# Antibody substitutions against a YcfA family protein

The target is a YcfA family protein from the unclassified Parcubacteria group.

Target sequence: MGEYANVKIKKLLNFIKRLVSHNKDLQLVQGGRHNYLVKYPFWSRPFPIPFKQRIVSKFIVKDLKEALVKDNICTEEEFDNEFK

Starting antibody Fv, with heavy (H:) and light (L:) chains each numbered sequentially: VH: QVQLLESGGKLVKPGGSLRLSCAASGFTEGVLYDIWIRQAPGKGLEWISYIRRDGDRIIYADSLMGRFTISRDNAKNSLYLQMNSLRTEDTAVYYCARFFNVRDPETGNGKLQDHWGQGTLVTVSS VL: DIVMTQSPLSLPVTPGEPASISCRSSQSLLKSDGFRKLEWYLQKPGQSPQLLIYLASDRASGVPDRFSGSGSGTDFTLKISRVEAEDAGVYYCMQTRDDPRTFGGGTKVEIK

The two are predicted to dock like this:
């Protein structure tokens, strides 16, 4: 599928920042020189988002969507309205 | 509506085995993890085990000494507790519980929500 | 294992009065993610347990505002601002910081 093939890192991070502003349990922190970490207390480990490249891998975007939607941190509609 | 129903509790002899089941219905999205706890007659709560929704993390109480195994069958929406080498101190009511992230429609904040079965009695006696 | 110690063991309360229950852990419950890994549960007579508070201070879905949790690394408090008849039961704290998870011994709240 070609879904999420052109997601810009700035747009993705801005979406996550909006989720963080409304969800006190969700955190976005810089994990290293070239990645951010999305943290949620009920995940076994943080979700890394590399930001060295301007376009985020579609596989990372799909995996992030699944993690957020499956735990009801956002809805599928909210995510897809932003990135499809 | 969400329901959890435990079954399988009965009288068994020491050294025996027993499998408890916990059937879930009415659940939709936001499942985070399931647990088993137990309560010996007249005693407090004891945590037994935890299983993440995807099964990628499973934790047991040290007191079980590897005798119990938690598992899930996602097709049947069921949680299981296999208990082996049972001892008299395992006599208790066993409860299963499922934990969800639910969103407050007013704020968008997630909150934890729990659902419990009514318990099933396991008696280990000669 | 982290030992959880509750006090008092029993707490008689008049309806409308406040109640306070203490829970002390043998180790800090603050984790590197910044959250305090402490939960409070209520078991009403003849019922299964129910979650009241998680992450030390967050109310579970549907839990009334009269319940509040607070605390620091090892000392935690559950407060009920005005006790109601349906609040009777045994209150347990449980740490989720380390495996295995461990419950406190319980505090029985009786309504007079």
């Amino acid at each position: 599928m070609g879904e999420y093939a052109n997601v810009k890192i700035k747009k993705l991070l801005n979406f996550i920042k909006r989720l963080v502003s409304h969800n006190k349990d969700l955190q976005l922190v810089q994990g290293g020189r070239h990645n951010y970490l999305v943290k949620y207390p009920f995940w076994s480990r943080p979700f890394p988002i590399p930001f060295k490249q301007r376009i985020v891998s579609k596989f990372i975007v799909k995996d992030l969507k699944e993690a957020l939607v499956k735990d009801n941190i956002c809805t599928e509609e909210e995510f897809d309205n932003e990135f499809k | 509506q969400v329901q959890l129903l435990e079954s399988g509790g009965k009288l068994v002899k020491p050294g025996g085995s027993l499998r408890l089941s916990c059937a879930a219905s009415g659940f939709t999205e936001g499942v985070l993890y399931d647990i088993w706890i137990r309560q010996a007659p007249g005693k407090g709560l004891e945590w037994i085990s935890y299983i993440r929704r995807d099964g990628d993390r499973i934790i047991y109480a040290d007191s079980l000494m590897g005798r119990f195994t938690i598992s899930r069958d996602n097709a049947k929406n069921s949680l299981y507790l296999q208990m082996n080498s049972l001892r008299t101190e395992d006599t208790a009511v066993y409860y299963c519980a499922r934990f969800f992230n639910v969103r407050d429609p007013e704020t968008g904040n997630g909150k934890l929500q729990d659902h419990w079965g009514q318990g099933t009695l396991v008696t280990v006696s000669s | 294992d982290i030992v959880m110690t509750q006090s008092p063991l029993s707490l008689p309360v008049t309806p409308g009065e406040p109640a306070s229950i203490s829970c002390r852990s043998s180790q800090s419950l603050l984790k590197s993610d910044g959250f305090r890994k402490l939960e409070w549960y209520l078991q009403k007579p003849g019922q299964s347990p129910q979650l009241l508070i998680y992450l030390a201070s967050d109310r579970a879905s549907g839990v009334p505002d009269r319940f509040s949790g607070s605390g620091s690394g090892t000392d935690f408090t559950l407060k009920i601002s005005r006790v109601e008849a349906e609040d009777a039961g045994v209150y347990y704290c449980m740490q989720t910081r380390d495996d295995p998870r461990t419950f406190g011994g319980g505090t029985k709240v009786e309504i007079k």

All structures and binding effects here, however plausible, are computed rather than measured.

## H:Gly30Leu

How does leucine fare at this CDR-H1 position?

Result: The calculation disfavors it, and the starting design remains the baseline. Glycine lightly contacts the target's Lys70, Asp71 and Asn72, whereas leucine only grazes Asn72. The loop may need glycine's small size or backbone freedom.

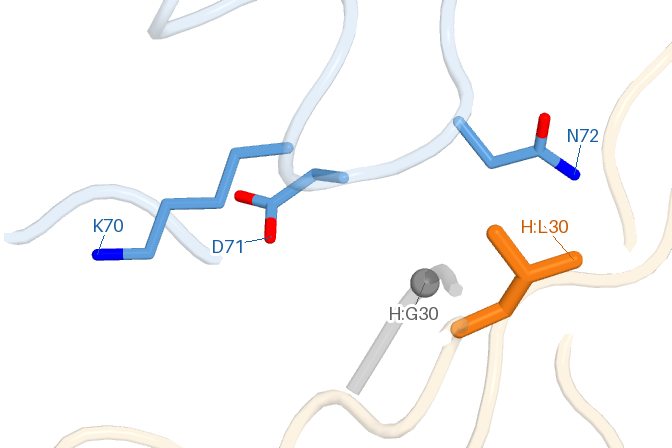
H:Gly30Leu near Lys70, Asp71 and Asn72, with the old side chain gray, the new one orange and target residues blue. Dashes in these pictures mark polar contacts in a single prediction; a bond that most other predictions lack is treated as absent in the text.

## L:Asp58Arg

What does reversing this charge in CDR-L2 do?

Result: The candidate is a better predicted binder and becomes the baseline. Aspartate forms a salt bridge with the target's Lys24 but lies near the like-charged Asp25. Arginine pairs with Asp25 instead, rests against Lys24 and hydrogen-bonds to its backbone. H:Thr107 also gains a backbone hydrogen bond to His22. Turning repulsion into attraction probably contributes.

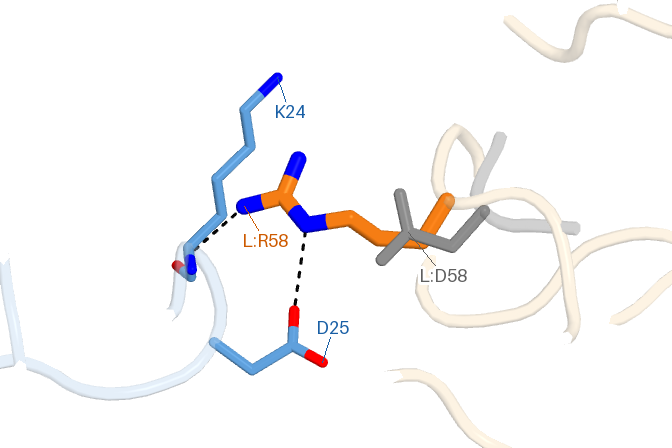
L:Asp58Arg beside the target's Lys24 and Asp25.

## L:Tyr54Leu

What happens when this framework tyrosine becomes leucine?

Result: The substitution is predicted to impair binding and is dropped. Both residues contact the target's Phe42, but leucine has no hydroxyl to hydrogen-bond with Asp25. New contacts from H:Asp54 to Lys70 and L:Lys37 to the Pro41 backbone apparently fail to compensate.

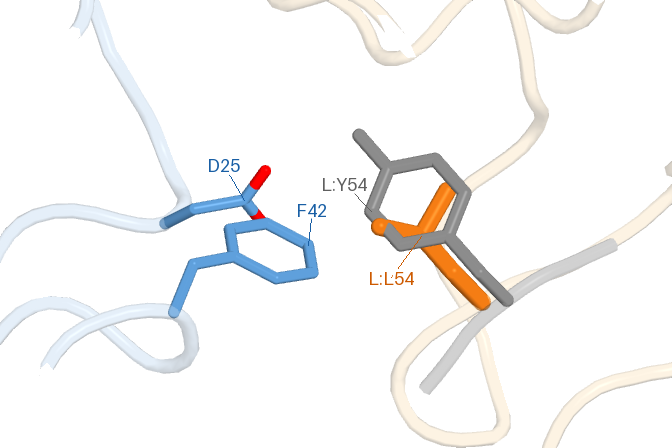
L:Tyr54Leu with the target's Asp25 and Phe42.

## L:Lys37Arg

Does the choice of positive side chain matter here in CDR-L1?

Result: Arginine is strongly favored by the calculation and joins the baseline. Lysine only brushes the target's Pro41, while arginine lies against it. With charge unchanged, the broad, flat guanidinium group plausibly covers the proline ring better.

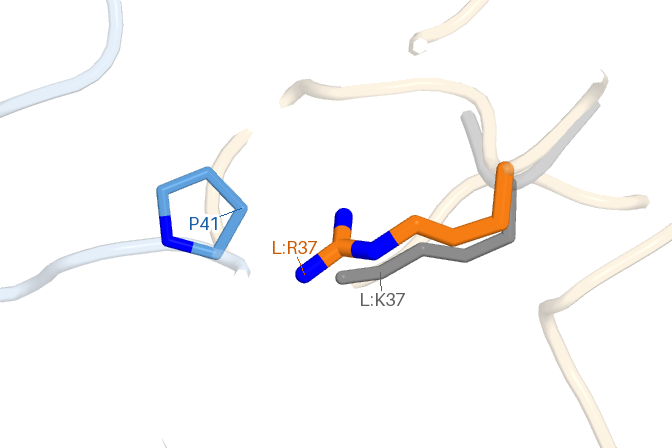
L:Lys37Arg next to the target's Pro41.

## L:Phe35Gly

What follows from removing this CDR-L1 side chain?

Result: The candidate is a much poorer predicted binder and is discarded. Phenylalanine spans the target's Asp25, Gln27 and Pro41, and glycine keeps no lasting contact. H:Arg52 gains contacts with Trp43 and Ser44, and L:Tyr54 with Asp25, but these seem no replacement for the ring.

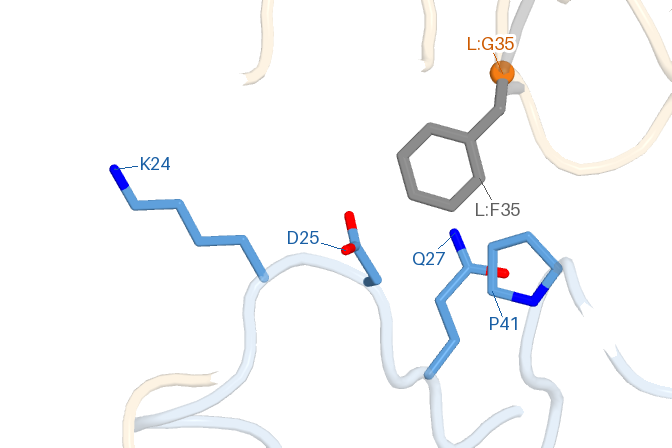
L:Phe35Gly amid the target's Lys24, Asp25, Gln27 and Pro41.

## H:Gly30Tyr

How does an aromatic ring fare at this CDR-H1 site?

Result: Tyrosine is predicted to impair binding, so glycine stays. The ring settles against the target's Val69 and Asn72, but H:Asn101 loses its hydrogen bond to Tyr40. As with leucine, added bulk may disturb the loop's fit.

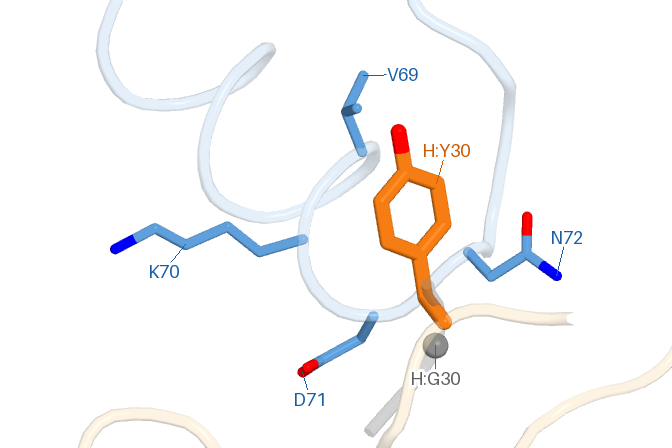
H:Gly30Tyr near the target's Val69, Lys70, Asp71 and Asn72.

## H:Val31Leu + H:Arg53Gln

What comes of enlarging a CDR-H1 residue while neutralizing one in CDR-H2?

Result: Predicted binding is about the same, and neither is kept. H:Leu31, like valine, only skims the target's Lys70 and Asp71. H:Gln53 retains arginine's contact and backbone hydrogen bond with Lys70, sheds the nearby like charge, and trades the Asp71 salt bridge for a hydrogen bond. H:Arg52 now pairs with Asp71, perhaps compensating.

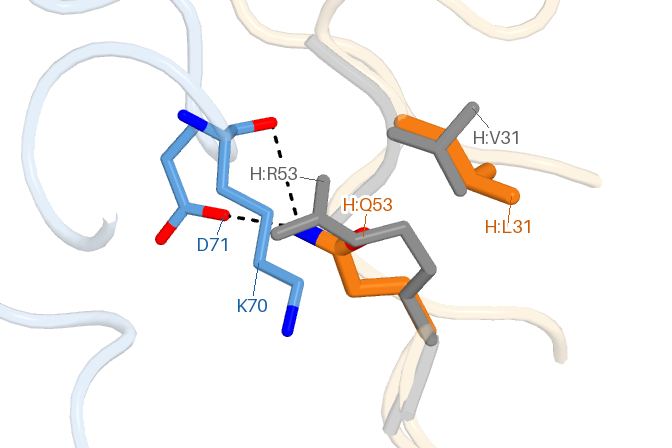
H:Val31Leu + H:Arg53Gln facing the target's Lys70 and Asp71.

## H:Arg53Met + H:Asn101His

How do methionine in CDR-H2 and histidine in CDR-H3 fare together?

Result: The calculation strongly disfavors the pair, leaving the baseline unchanged. H:Met53 loses arginine's hold on the target's Lys70 and Asp71. H:His101 still bonds to Tyr40 and, through its own backbone, to Asn72, but lacks asparagine's hydrogen bonds to the Asp71 and Asn72 backbone. H:Tyr33 also leaves Phe42. Either substitution could be responsible.

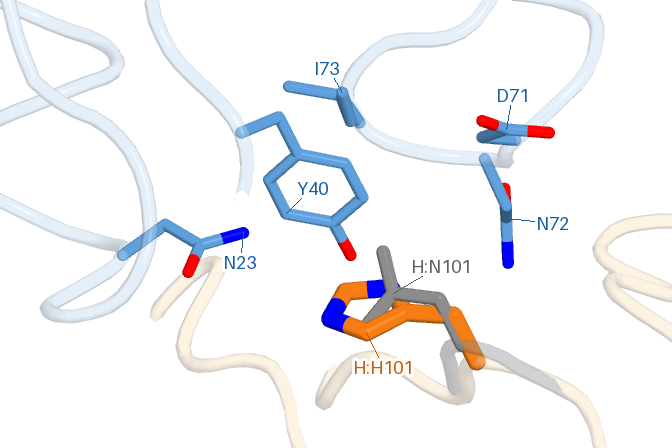
H:Asn101His among the target's Asn23, Tyr40, Asp71, Asn72 and Ile73.

## H:Leu112Phe

What does a larger hydrophobic residue do here in CDR-H3?

Result: It makes a poorer predicted binder and is not retained. Phenylalanine meets the target's Phe42 as leucine does, but H:Tyr33 loses contact with that ring, suggesting crowding. Small gains elsewhere, at Cys74 and Asp25, do not appear to offset this.

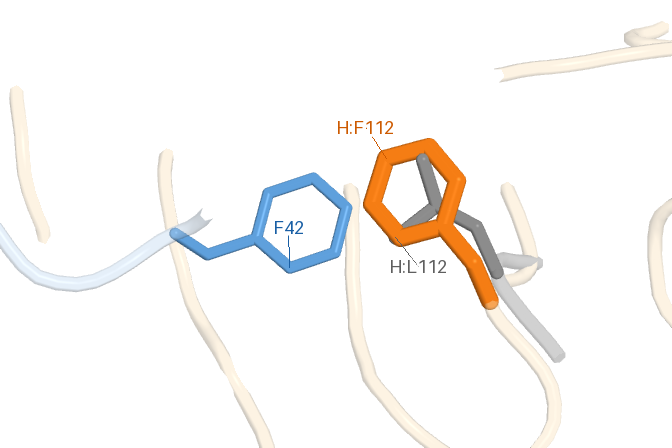
H:Leu112Phe against the target's Phe42.

## L:Asp33Asn

What is the effect of exchanging this CDR-L1 acid for its amide?

Result: Asparagine is predicted to impair binding greatly, so aspartate stays. The hydrogen bond from this residue's backbone to the target's Gln27 disappears, leaving faint contacts with Gln27 and Lys39. Aspartate may hold the loop in shape, though the contacts alone do not explain so large an effect.

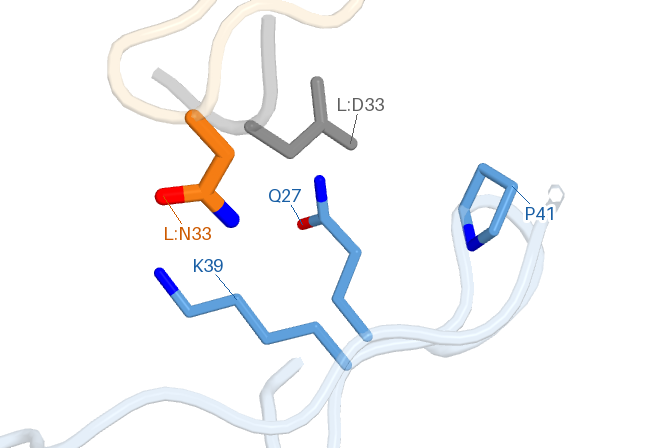
L:Asp33Asn near the target's Gln27, Lys39 and Pro41.

## H:Leu112Ile + L:Ser32Asp

How does a leucine isomer in CDR-H3 combine with an acid in CDR-L1?

Result: The calculation shows little difference, and the baseline stands. H:Ile112 preserves contact with the target's Phe42, and L:Asp32, like serine, only grazes Lys39. H:Arg52 gains a salt bridge to Asp71, while L:Tyr54 loses contact with Phe42.

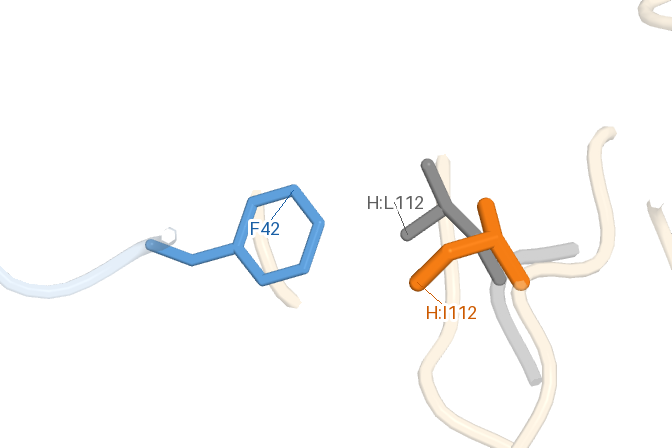
H:Leu112Ile beside the target's Phe42.

## H:Arg53Asp + L:Arg37Met

What happens when arginines in CDR-H2 and CDR-L1 are both replaced?

Result: This is a far poorer predicted binder, and both arginines stay. No reliable binding arrangement emerges, so the new contacts are unknown. Aspartate could repel the target's Asp71, and methionine might cover Pro41 less well, but their effects cannot be separated.

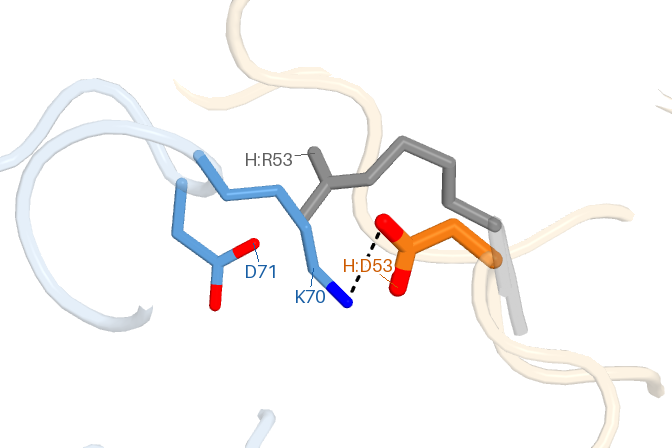
H:Arg53Asp with the target's Lys70 and Asp71.

## H:Glu29Ile + H:Asn109Gln

What do a hydrophobic residue in CDR-H1 and a longer amide in CDR-H3 bring?

Result: Together they are predicted to improve binding, and both enter the baseline. H:Ile29 rests on the target's Asn72, where glutamate has no steady partner. H:Asn109 only brushes His22 in the preceding baseline, whereas glutamine forms a backbone-to-backbone hydrogen bond with it, lies along Asn23 and Lys24, and bonds to the Lys24 backbone. Both add contact, so neither earns sole credit.

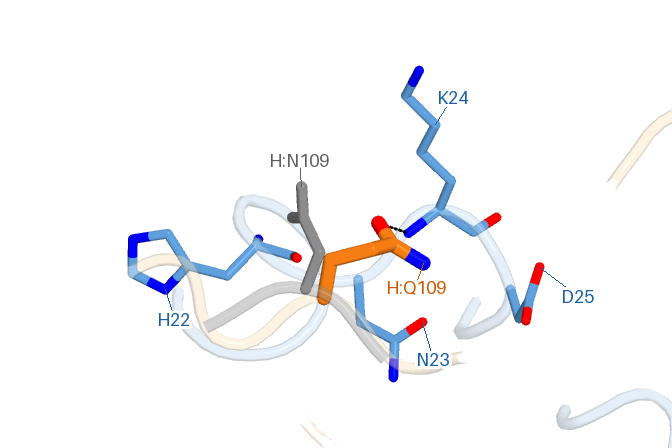
H:Asn109Gln along the target's His22, Asn23, Lys24 and Asp25.

## L:Arg37Tyr

How does tyrosine compare with arginine at this CDR-L1 position?

Result: It is about as good a predicted binder, and arginine is retained. Tyrosine still covers the target's Pro41 but lacks the hydrogen bond arginine now makes to its backbone. Alongside the lysine comparison, this suggests a flat surface matters more than charge.

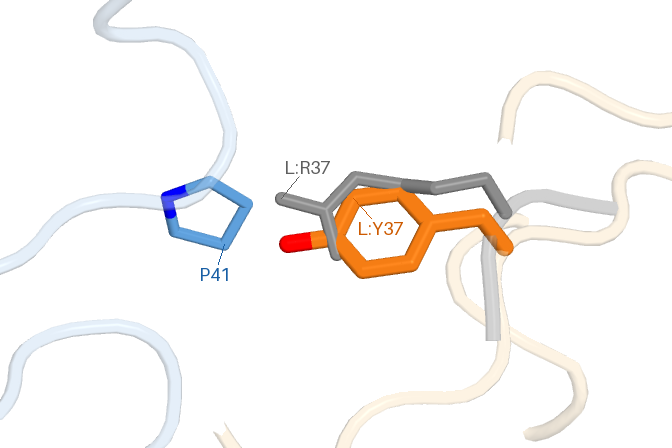
L:Arg37Tyr next to the target's Pro41.

## H:Gly30Val

What does a compact, branched residue do at this CDR-H1 site?

Result: Valine is disfavored by the calculation and set aside. Of glycine's light contacts with the target's Lys70, Asp71 and Asn72, only the first remains, although L:Phe35 regains contact with Gln27. Leucine, tyrosine and valine all fall short, pointing to limited room or a backbone shape that suits glycine.

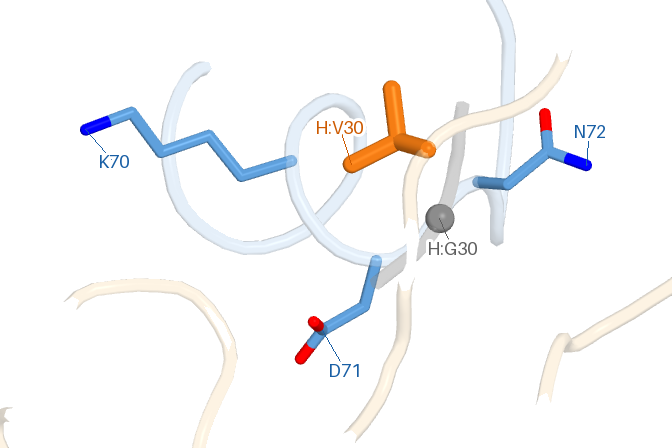
H:Gly30Val near the target's Lys70, Asp71 and Asn72.

## H:Arg52Met

What follows from removing this charge in CDR-H2?

Result: Predicted binding hardly changes, and the baseline is kept. Arginine only skirts the target's Phe42, Trp43 and Ser44 here, and methionine skirts Phe42 alone. Neighboring H:Arg53 loses its hydrogen bond to the Lys70 backbone without evident cost. H:Arg52 seems peripheral in this baseline.

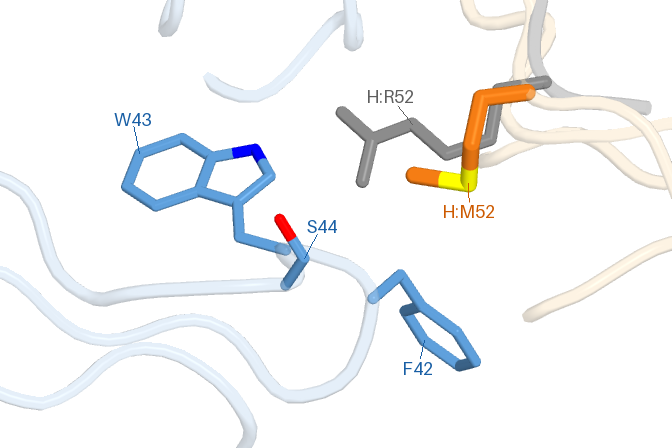
H:Arg52Met by the target's Phe42, Trp43 and Ser44.

## L:Leu55Glu

How does an acid fare in place of this CDR-L2 leucine?

Result: The calculation heavily disfavors it, so leucine stays. Leucine sits against the target's Pro41, while the candidate yields no dependable model of the complex. Placing a negative charge against a nonpolar ring and near Asp25 is a plausible cause.

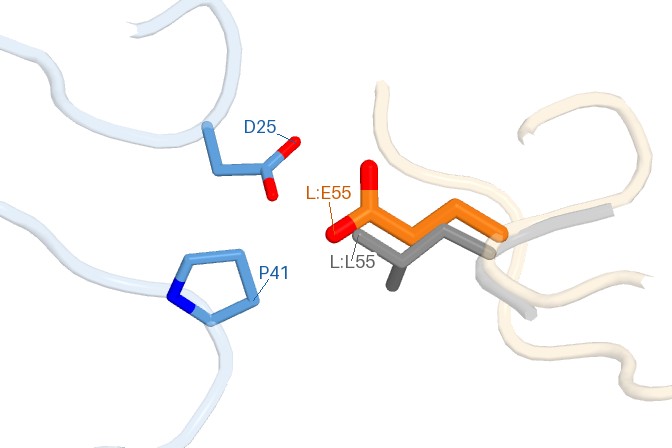
L:Leu55Glu laid onto the earlier design's pose, with the target's Asp25 and Pro41.

## The final design

The best design carries L:Asp58Arg + L:Lys37Arg + H:Glu29Ile + H:Asn109Gln. It is a far better predicted binder than the starting design, with a confidently modelled interface.

Final sequences: VH: QVQLLESGGKLVKPGGSLRLSCAASGFTIGVLYDIWIRQAPGKGLEWISYIRRDGDRIIYADSLMGRFTISRDNAKNSLYLQMNSLRTEDTAVYYCARFFNVRDPETGQGKLQDHWGQGTLVTVSS VL: DIVMTQSPLSLPVTPGEPASISCRSSQSLLKSDGFRRLEWYLQKPGQSPQLLIYLASRRASGVPDRFSGSGSGTDFTLKISRVEAEDAGVYYCMQTRDDPRTFGGGTKVEIK

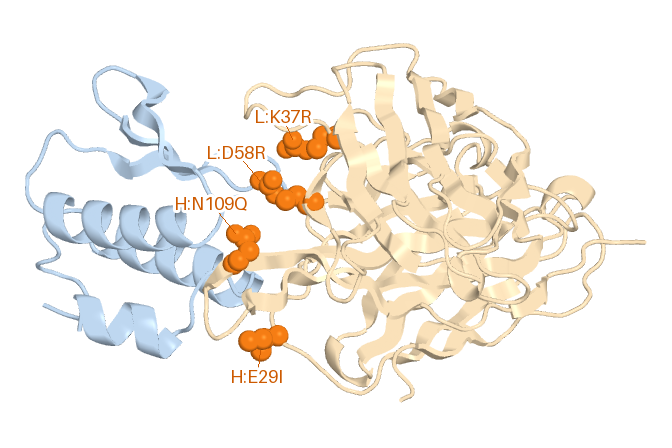
The final complex, with the target pale blue, the binder pale orange and the substituted side chains as orange spheres.

## What the target wants from a binder

The predictions favor surrounding the target's Pro41 and Phe42 loop with nonpolar and flat side chains. Pro41 takes L:Phe35, L:Leu55 and arginine or tyrosine at L:37. Phe42 takes H:Leu32, H:Tyr33, L:Tyr54 and a medium aliphatic residue at H:112.

The flanks favor matched polar groups. L:Arg58 complements Asp25, H:Gln109 follows the His22 to Lys24 backbone, and L:Asp33 bonds through its backbone to Gln27. At Lys70 to Asn72, the favored designs have arginine or possibly glutamine at H:53, with H:Asn101 also linking to Tyr40. In the final model, H:Ile29 covers Asn72, H:Asp54 pairs with Lys70, and H:Arg103 pairs with Glu78.

The predictions argue against bulk at H:30, phenylalanine at H:112, acids at L:55 or L:58, loss of the rings at L:35 or L:54, and even the modest change from aspartate to asparagine at L:33.